Q: The target is a DUF5629 domain-containing protein from Pseudomonas: MSEPTTLLDTLGNSDMLEIDGLHAWQFDLVDGALRIECIDGRDRRVWQFSAEQVQQARAEADGSWRIDSDQGEHHLVCMEAFSGSNDDDEEDEDEAPEQA

The starting nanobody, numbered sequentially along the chain, is: QVQLVESGGALVQPGGSLRLSCAASGFISSISTMRWYRQAPGKEREWVAAILMRNGATTYEDSVKGRFTISRDDARNTVYLQMNSLKPEDTAVYYCAAYSRRYLGPRRIIMTPYHWGQGTQVTVSS

The predicted pose of the binder on its target:
Amino acid sequence: MSEPTTLLDTLGNSDMLEIDGLHAWQFDLVDGALRIECIDGRDRRVWQFSAEQVQQARAEADGSWRIDSDQGEHHLVCMEAFSGSNDDDEEDEDEAPEQA
Amino acid sequence: QVQLVESGGALVQPGGSLRLSCAASGFISSISTMRWYRQAPGKEREWVAAILMRNGATTYEDSVKGRFTISRDDARNTVYLQMNSLKPEDTAVYYCAAYSRRYLGPRRIIMTPYHWGQGTQVTVSS
Repeated sequence: MSEPTTLLDTLGNSDMLEIDGLHAWQFDLVDGALRIECIDGRDRRVWQFSAEQVQQARAEADGSWRIDSDQGEHHLVCMEAFSGSNDDDEEDEDEAPEQA
Repeated sequence: QVQLVESGGALVQPGGSLRLSCAASGFISSISTMRWYRQAPGKEREWVAAILMRNGATTYEDSVKGRFTISRDDARNTVYLQMNSLKPEDTAVYYCAAYSRRYLGPRRIIMTPYHWGQGTQVTVSS
């Protein structure tokens, strides 16, 4: 079970993100669009990526991602709650149905 | 509700060690990650370390890598932060935070903090 994973799939299972070396305090994924909020010293920083920009993200060999915004290219690290994609099917009981 | 209680903060000398505890109680089954943050006087709260509760994976802010270790004791519902080689720059109030992944309808996921502890003071003497 080793299909290539998209950034969108990875985000759906992510518990923690880092963007450009900054710890994301929270993130919001809506219809494939991604919003990330960080606190950097005294400043709150927000990145916004459209669904298309998320779709066009490129995987790096180390499991991180390159993603473009209107402001340029960013490096995104996703920490997943489940090691490996669809981790040996135990994650089936953890995922809420989309039909709600 | 979930309650988080930090303990173990103390005054220590540079180069010393401390272990902080974050005891969780209440309905803790929804917690996806536990994280440590710290806030030095006059600064904003910053992230230190996190542990993913389902698989035990850990991650650290760069300045503490190799010195701090986050771990857990599932029987006690407690997360620890072992801090070694402490420096004056590590002086802060340390907080633990519980995060959950929330599904807010079709195609919407939010990862946001939903509970914080009261904090425990760590002072590395200078």

A: Every effect on binding described here comes from computed structures and interfaces, not from experiment.

Q: What does R107G in CDR3 do?

A: The modelled interaction is essentially unchanged. Arg107 rests against the target's loop residue Asp31, forming a salt bridge and a backbone hydrogen bond. Glycine keeps only the backbone bond, which suggests that the side chain adds little. The starting design remains the parent sequence.

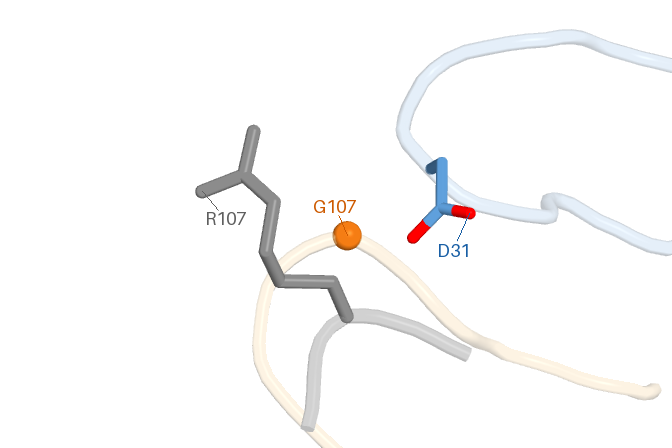
R107G beside target Asp31, with the old side chain gray, the new one orange and the target blue. Each close-up shows one of several predicted models, with close polar atoms joined by dashes; the text counts only contacts that most of the models share.

Q: What about R35K in CDR1 with L52I in CDR2?

A: The predicted effect is neutral, and neither is kept. Lys35 preserves most of arginine's contacts, with target Met16, His23 and Ala24, but loses the hydrogen bond to Asp15's backbone. Ile52 stays against target Asp15 and trades Glu80 and Ala81 for Met16 and Met79. Similar chemistry seems to do a similar job.

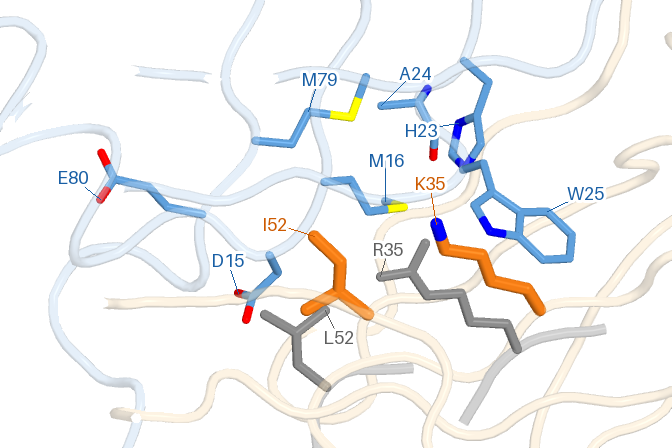
R35K and L52I among target Asp15, Met16, His23, Ala24 and Met79.

Q: And I110V in CDR3?

A: Expected affinity stays about level, so the parent sequence stands. The binder shifts, but the shorter valine still lies against Asp28 on a target strand, so isoleucine's extra carbon appears dispensable.

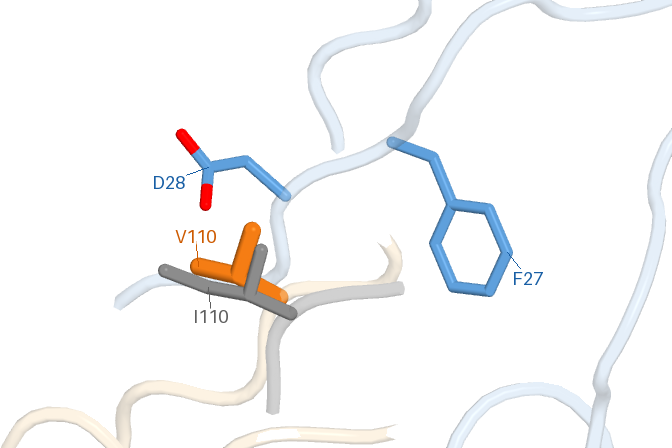
I110V beside target Phe27 and Asp28.

Q: How do R54K in CDR2 and I109K in CDR3 fare?

A: The pair is computed to be unfavorable and is dropped. In the parent sequence, Arg54 touches target Phe82, while Ile109 lies against target Leu29 and pairs with its backbone. The variant cannot be placed reliably, so its contacts are unknown. A charge beside hydrophobic Leu29 is a plausible cost, though either substitution could be responsible.

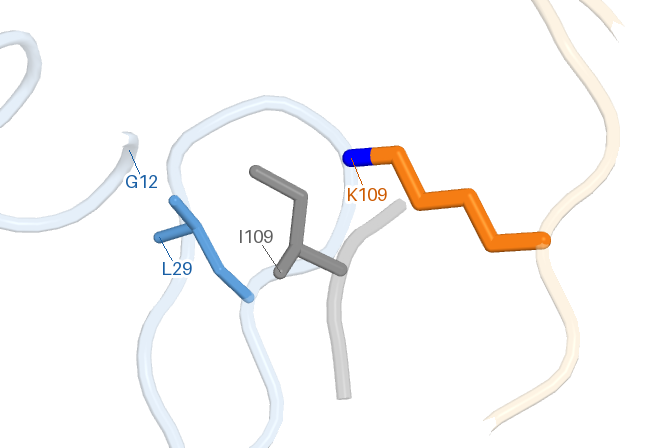
I109K near target Gly12 and Leu29, with the variant overlaid on the earlier design's pose.

Q: What happens with N55D in CDR2 and Y103P in CDR3?

A: The modelled interaction gets weaker, and both are discarded. Asn55 hydrogen-bonds to target Ser83 and the backbone of Ala81, while Tyr103 only grazes target Gly12. No dependable arrangement emerges for the variant. Aspartate lacks asparagine's hydrogen-bond donor and proline restricts the loop's backbone, either of which might matter.

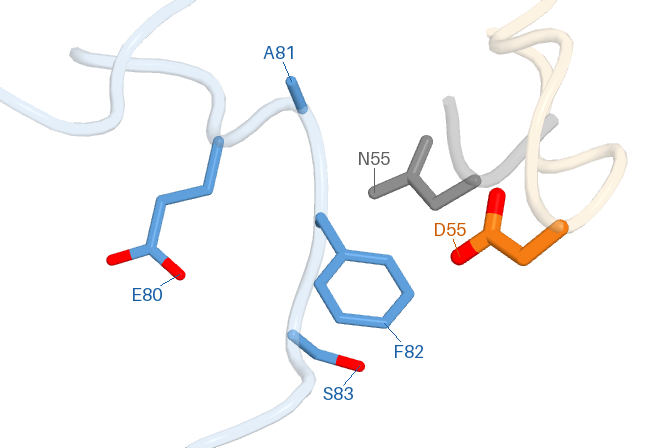
N55D beside target Glu80, Ala81, Phe82 and Ser83.

Q: What about R107D with I110T, both in CDR3?

A: Predicted affinity hardly moves, and the parent sequence stays. Asp107 puts a like charge near target Asp31 but makes backbone hydrogen bonds with Asp31 and Gly32. Thr110 replaces packing against target Asp28 with a hydrogen bond. The binder's Arg108 switches its salt bridge from Asp28 to Asp31, perhaps offsetting the repulsion.

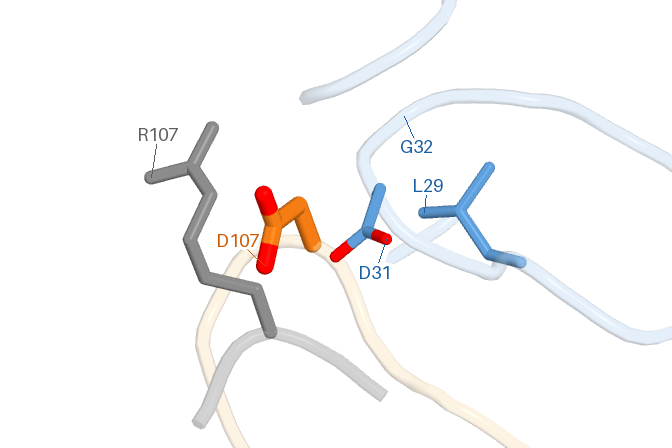
R107D with target Leu29, Asp31 and Gly32.

Q: And S32H in CDR1 with M111F in CDR3?

A: This step is expected to reduce affinity and is not kept. Ser32 only brushes target Asp15, whereas Met111 sits against Asp15 and Phe27 and pairs with Phe27's backbone. A rigid ring may fit poorly there, but the variant's placement is uncertain, and histidine could also contribute.

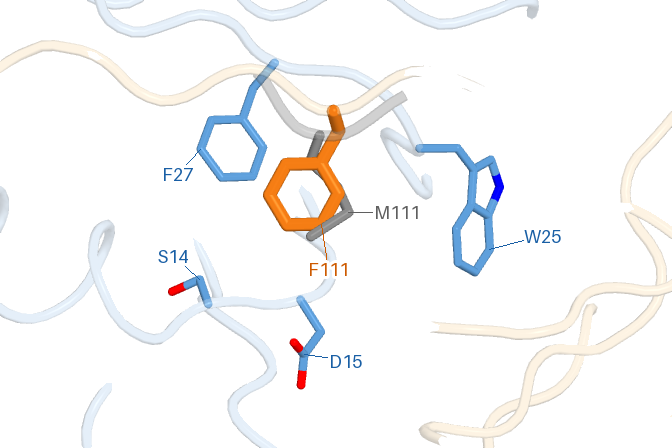
M111F among target Ser14, Asp15, Trp25 and Phe27.

Q: What does Y99W in CDR3 do?

A: The modelled interaction gets much stronger, and Y99W enters the parent sequence. Like tyrosine, Trp99 lies against target Trp25 and hydrogen-bonds to its backbone, but the larger ring probably covers this aromatic surface better. Elsewhere, the binder's Asn55 gains a bond to target Glu80's backbone and Ile110 reaches target Gln26, although Arg35 loses its links to target Asp15 and His23.

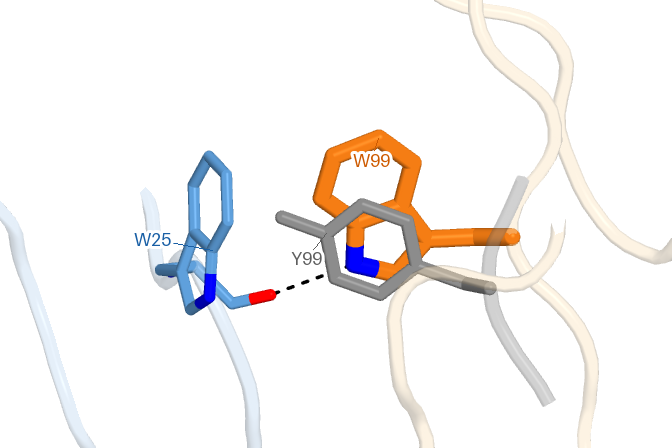
Y99W beside target Trp25.

Q: How about R102N and P106R in CDR3?

A: The predicted effect is negative, so both are left behind. Neither position has a lasting contact with the target, before or after. The binder's Arg54 comes away from target Phe82, but the contacts offer no clear explanation.

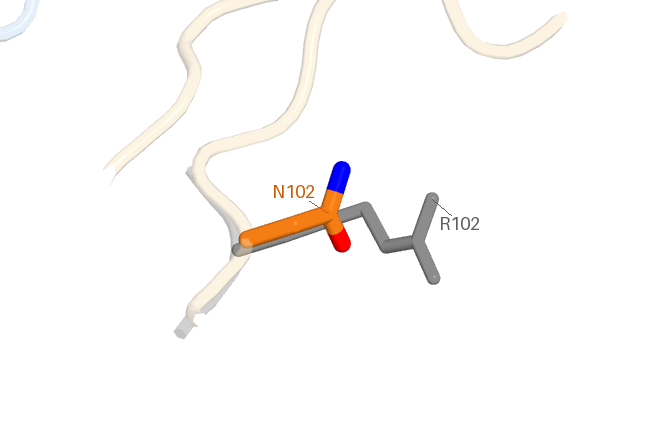
R102N, with the old binder overlaid on the new pose and no target residue near enough to draw.

Q: What comes of L52Y in CDR2?

A: It is computed to be strongly unfavorable, and leucine stays. Leu52 rests on target Asp15 and Met79, while tyrosine spreads across Asp15, Met16, Glu80 and Ala81. Meanwhile the binder's Thr33, Arg35 and Asn55 lose contacts with target Asp15, Met16 and Glu80, respectively. The bulky ring may be pushing its neighbors off the surface.

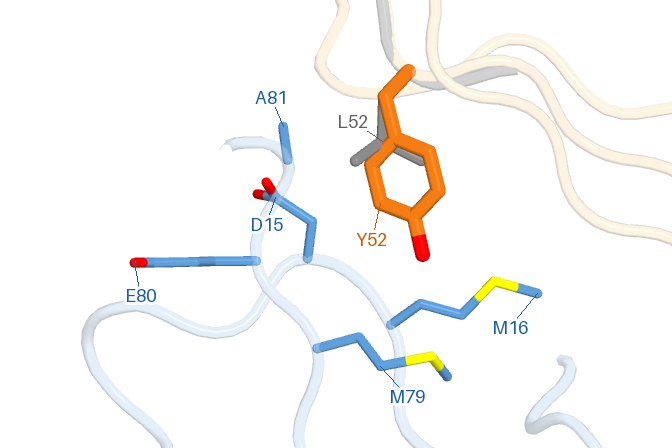
L52Y with target Asp15, Met16 and Met79 to Ala81, the old binder overlaid on the new pose.

Q: And S100F with P113I in CDR3?

A: The modelled interaction gets much weaker, and neither is kept. Position 100 makes no stable target contact in either form. Pro113 touches target Trp25, which isoleucine does not, and the binder's Trp99 loses its bond to Trp25's backbone. Either substitution may disturb how CDR3 folds around that residue.

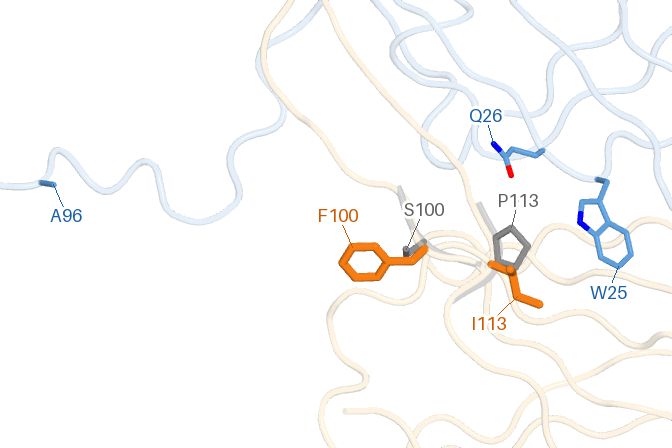
P113I and S100F with target Trp25, Gln26 and Ala96.

Q: What about S32A in CDR1 with R108Y in CDR3?

A: Together they are expected to enhance affinity, and both join the parent sequence. Ala32, like serine, just grazes target Asp15. Tyr108 gives up arginine's salt bridge to target Asp28 and lies across Val30 and Asp31. The binder shifts, with Arg54 gaining a hydrogen bond to the target backbone at Asn13, and Arg107 gaining bonds at Asp31 and Gly32. This resettling may explain the gain, but neither substitution can be credited alone.

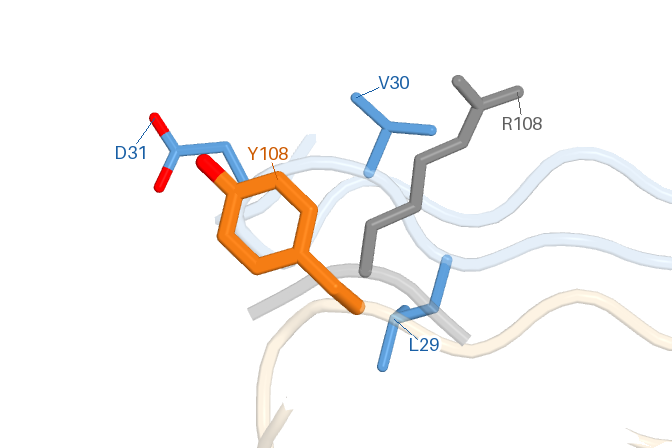
R108Y with target Leu29, Val30 and Asp31, the old binder overlaid on the new pose.

Q: How do N55S and A57G in CDR2 fare?

A: They are computed to make little difference and are not adopted. Ser55 touches target Phe82, replacing asparagine's contact with Ala81 and bond to Glu80's backbone, in what seems an even trade. Position 57 has no consistent target contact either way.

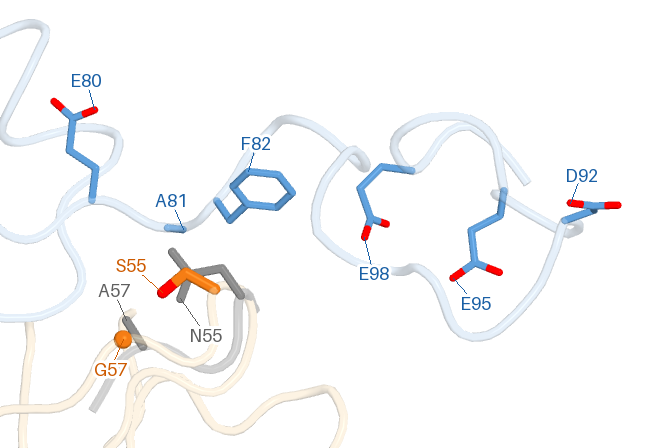
N55S and A57G with target residues including Glu80, Ala81 and Phe82.

Q: What does Y103P do by itself?

A: The predicted effect is strongly negative, so tyrosine stays. Little is lost directly, since Tyr103 only skims target Gly12. However, the binder moves, its Trp47 leaving target Met16 and its Thr59 leaving target His23 and Met79. Proline probably reshapes CDR3, and may also have contributed to the earlier result with N55D.

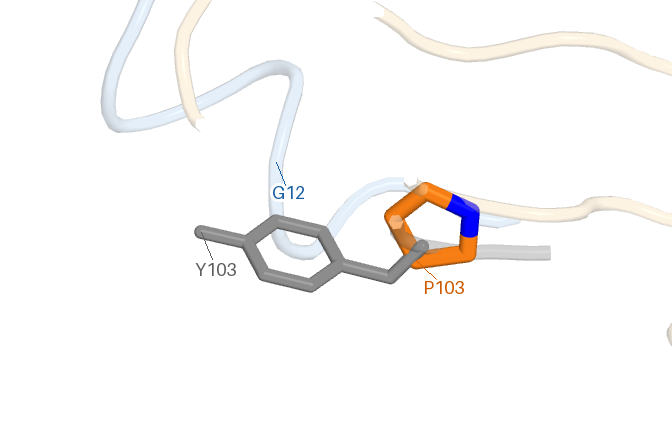
Y103P near target Gly12.

Q: And R35G in CDR1 with R54H in CDR2?

A: Affinity is expected to fall sharply, and both arginines stay. Arg35 touches target Met16 and bonds to Ala24's backbone. Arg54 forms a salt bridge with target Asp15, bonds to Asn13's backbone and touches Ala81. Neither replacement holds a target contact, and the binder shifts. Lost reach and positive charge likely matter against this acidic target, though each substitution's share is unknown.

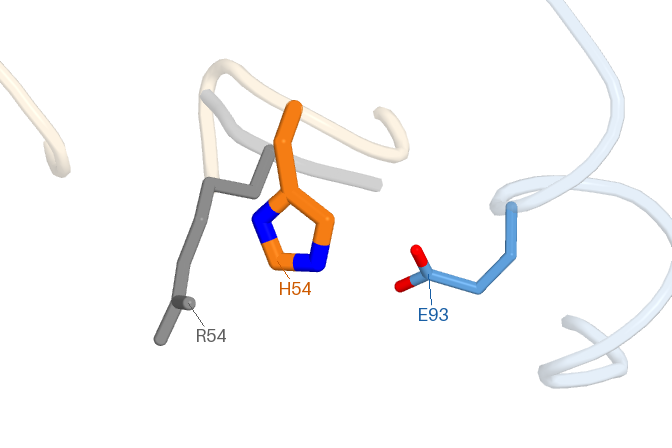
R54H with target Glu93, the old binder overlaid on the new pose.

Q: What about Y108R with I109L in CDR3?

A: The modelled interaction is about as strong as before, so the parent sequence stands. Arg108 recovers its salt bridge to target Asp28, while Leu109 keeps the packing and backbone bond with target Leu29 but loses Leu11. As the binder shifts, its Ile110 regains packing and its Arg54 and Arg107 lose hydrogen bonds, changes that may cancel.

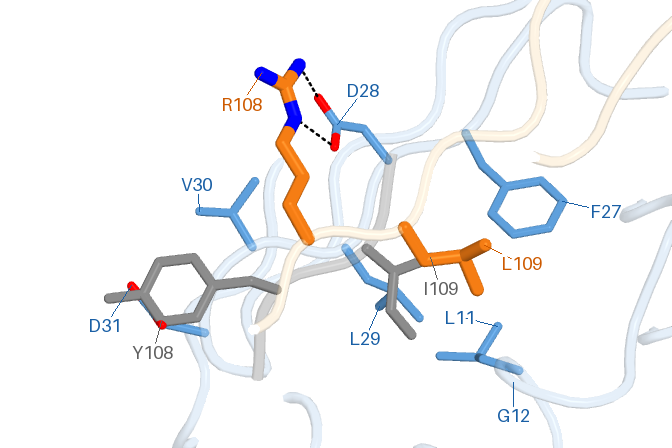
I109L and Y108R with target Leu11 and Phe27 through Asp31.

Q: What comes of G56K in CDR2 with W99L in CDR3?

A: This step is computed to be highly unfavorable and is discarded. Position 56 has no settled target contact in either form. Leu99 scarcely reaches target Trp25 and has no side-chain donor for its backbone. The binder also moves, and its Arg54 loses target Asn13, Asp15 and Ala81. Removing tryptophan is the likelier cause, given Y99W, though replacing a flexible glycine could contribute.

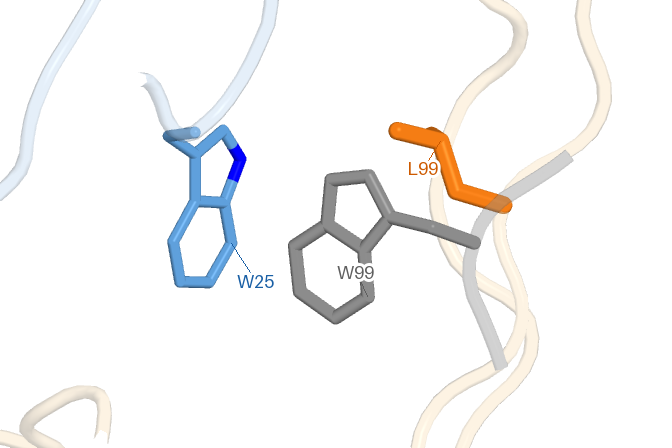
W99L beside target Trp25.

Q: How about R54F and T58V in CDR2?

A: The modelled interaction gets far weaker, and neither is retained. Phe54 lies against target Met16, Met79 and Ala81, but cannot reproduce arginine's salt bridge to Asp15 or hydrogen bond to Asn13. Val58 makes glancing contact with target Trp25, where threonine had no steady partner, and the binder shifts. Hydrophobic packing seems a poor substitute for those polar links, although T58V may share the blame.

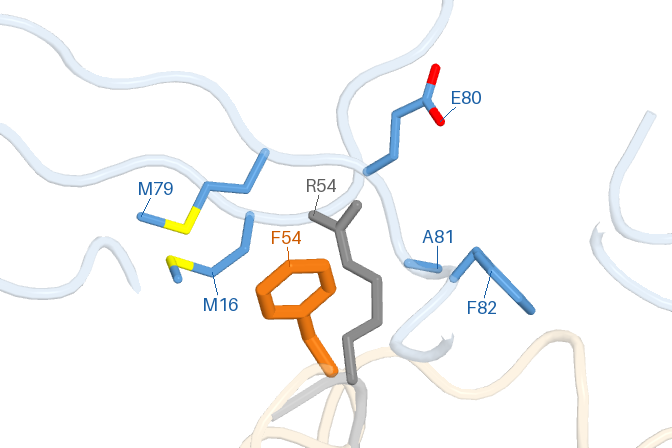
R54F with target Met16 and Met79 through Phe82, the old binder overlaid on the new pose.

Q: And I109L with M111I in CDR3?

A: The predicted effect is strongly positive, and both are carried forward. Leu109 trades target Leu11 for Phe27 while staying on Leu29. Ile111 keeps methionine's contacts with target Asp15 and Phe27, and both positions retain their backbone pairing. Elsewhere, the binder's Glu44 gains a salt bridge to target Arg42, and its Ala32 and Leu52 settle against target Asp15 and Ala81, respectively. Isoleucine's branched side chain favors an extended backbone and may steady the pairing. I109L brought no gain alongside Y108R, which hints at M111I or the combination, but no step isolates either.

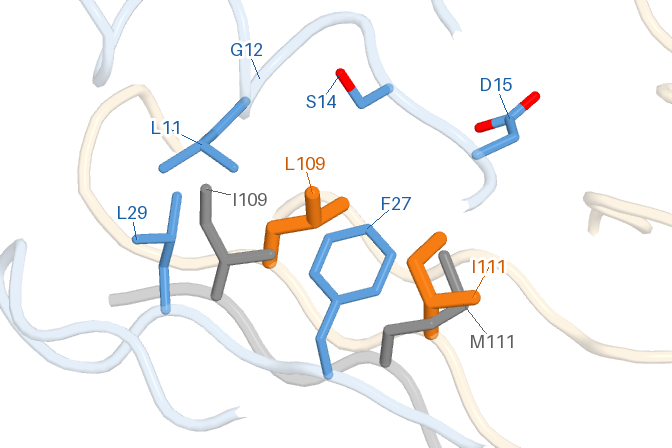
I109L and M111I among target Leu11, Asp15, Phe27 and Leu29.

Q: Which design comes out best overall?

A: The one carrying S32A, Y99W, R108Y, I109L and M111I, which has a confidently modelled interface and a far stronger predicted interaction than the start: QVQLVESGGALVQPGGSLRLSCAASGFISSIATMRWYRQAPGKEREWVAAILMRNGATTYEDSVKGRFTISRDDARNTVYLQMNSLKPEDTAVYYCAAWSRRYLGPRYLIITPYHWGQGTQVTVSS

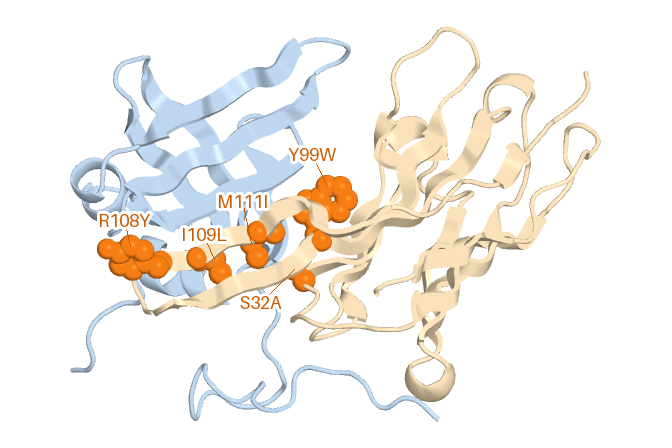
The final complex, with the target pale blue, the binder pale orange and side chains that differ from the start as orange spheres.

Q: What does this target want from a binder?

A: The predictions favor a CDR3 that runs along the target from Trp25 to Asp31, pairing backbones through binder positions 107, 109 and 111. Aliphatic side chains suit 109 and 111, with leucine and isoleucine the best combination seen. Position 99 favors a large aromatic that can donate a hydrogen bond, and tryptophan there gives the clearest single gain. The binder's Pro113 and framework Tyr37 and Trp116 join it around target Trp25.

Around target Asp15 and Met16, the predictions favor long, positive side chains, arginine or possibly lysine at binder position 35 and arginine at 54, with a modest aliphatic residue at 52. Binder positions 55, 107, 108 and 110 each tolerate some change.

The clearest things to avoid are tyrosine at 52 and proline at 103. Paired substitutions also argue, less directly, against lysine at 109, phenylalanine at 111, shrinking Trp99, replacing Pro113 and removing the positive charge at 35 or 54.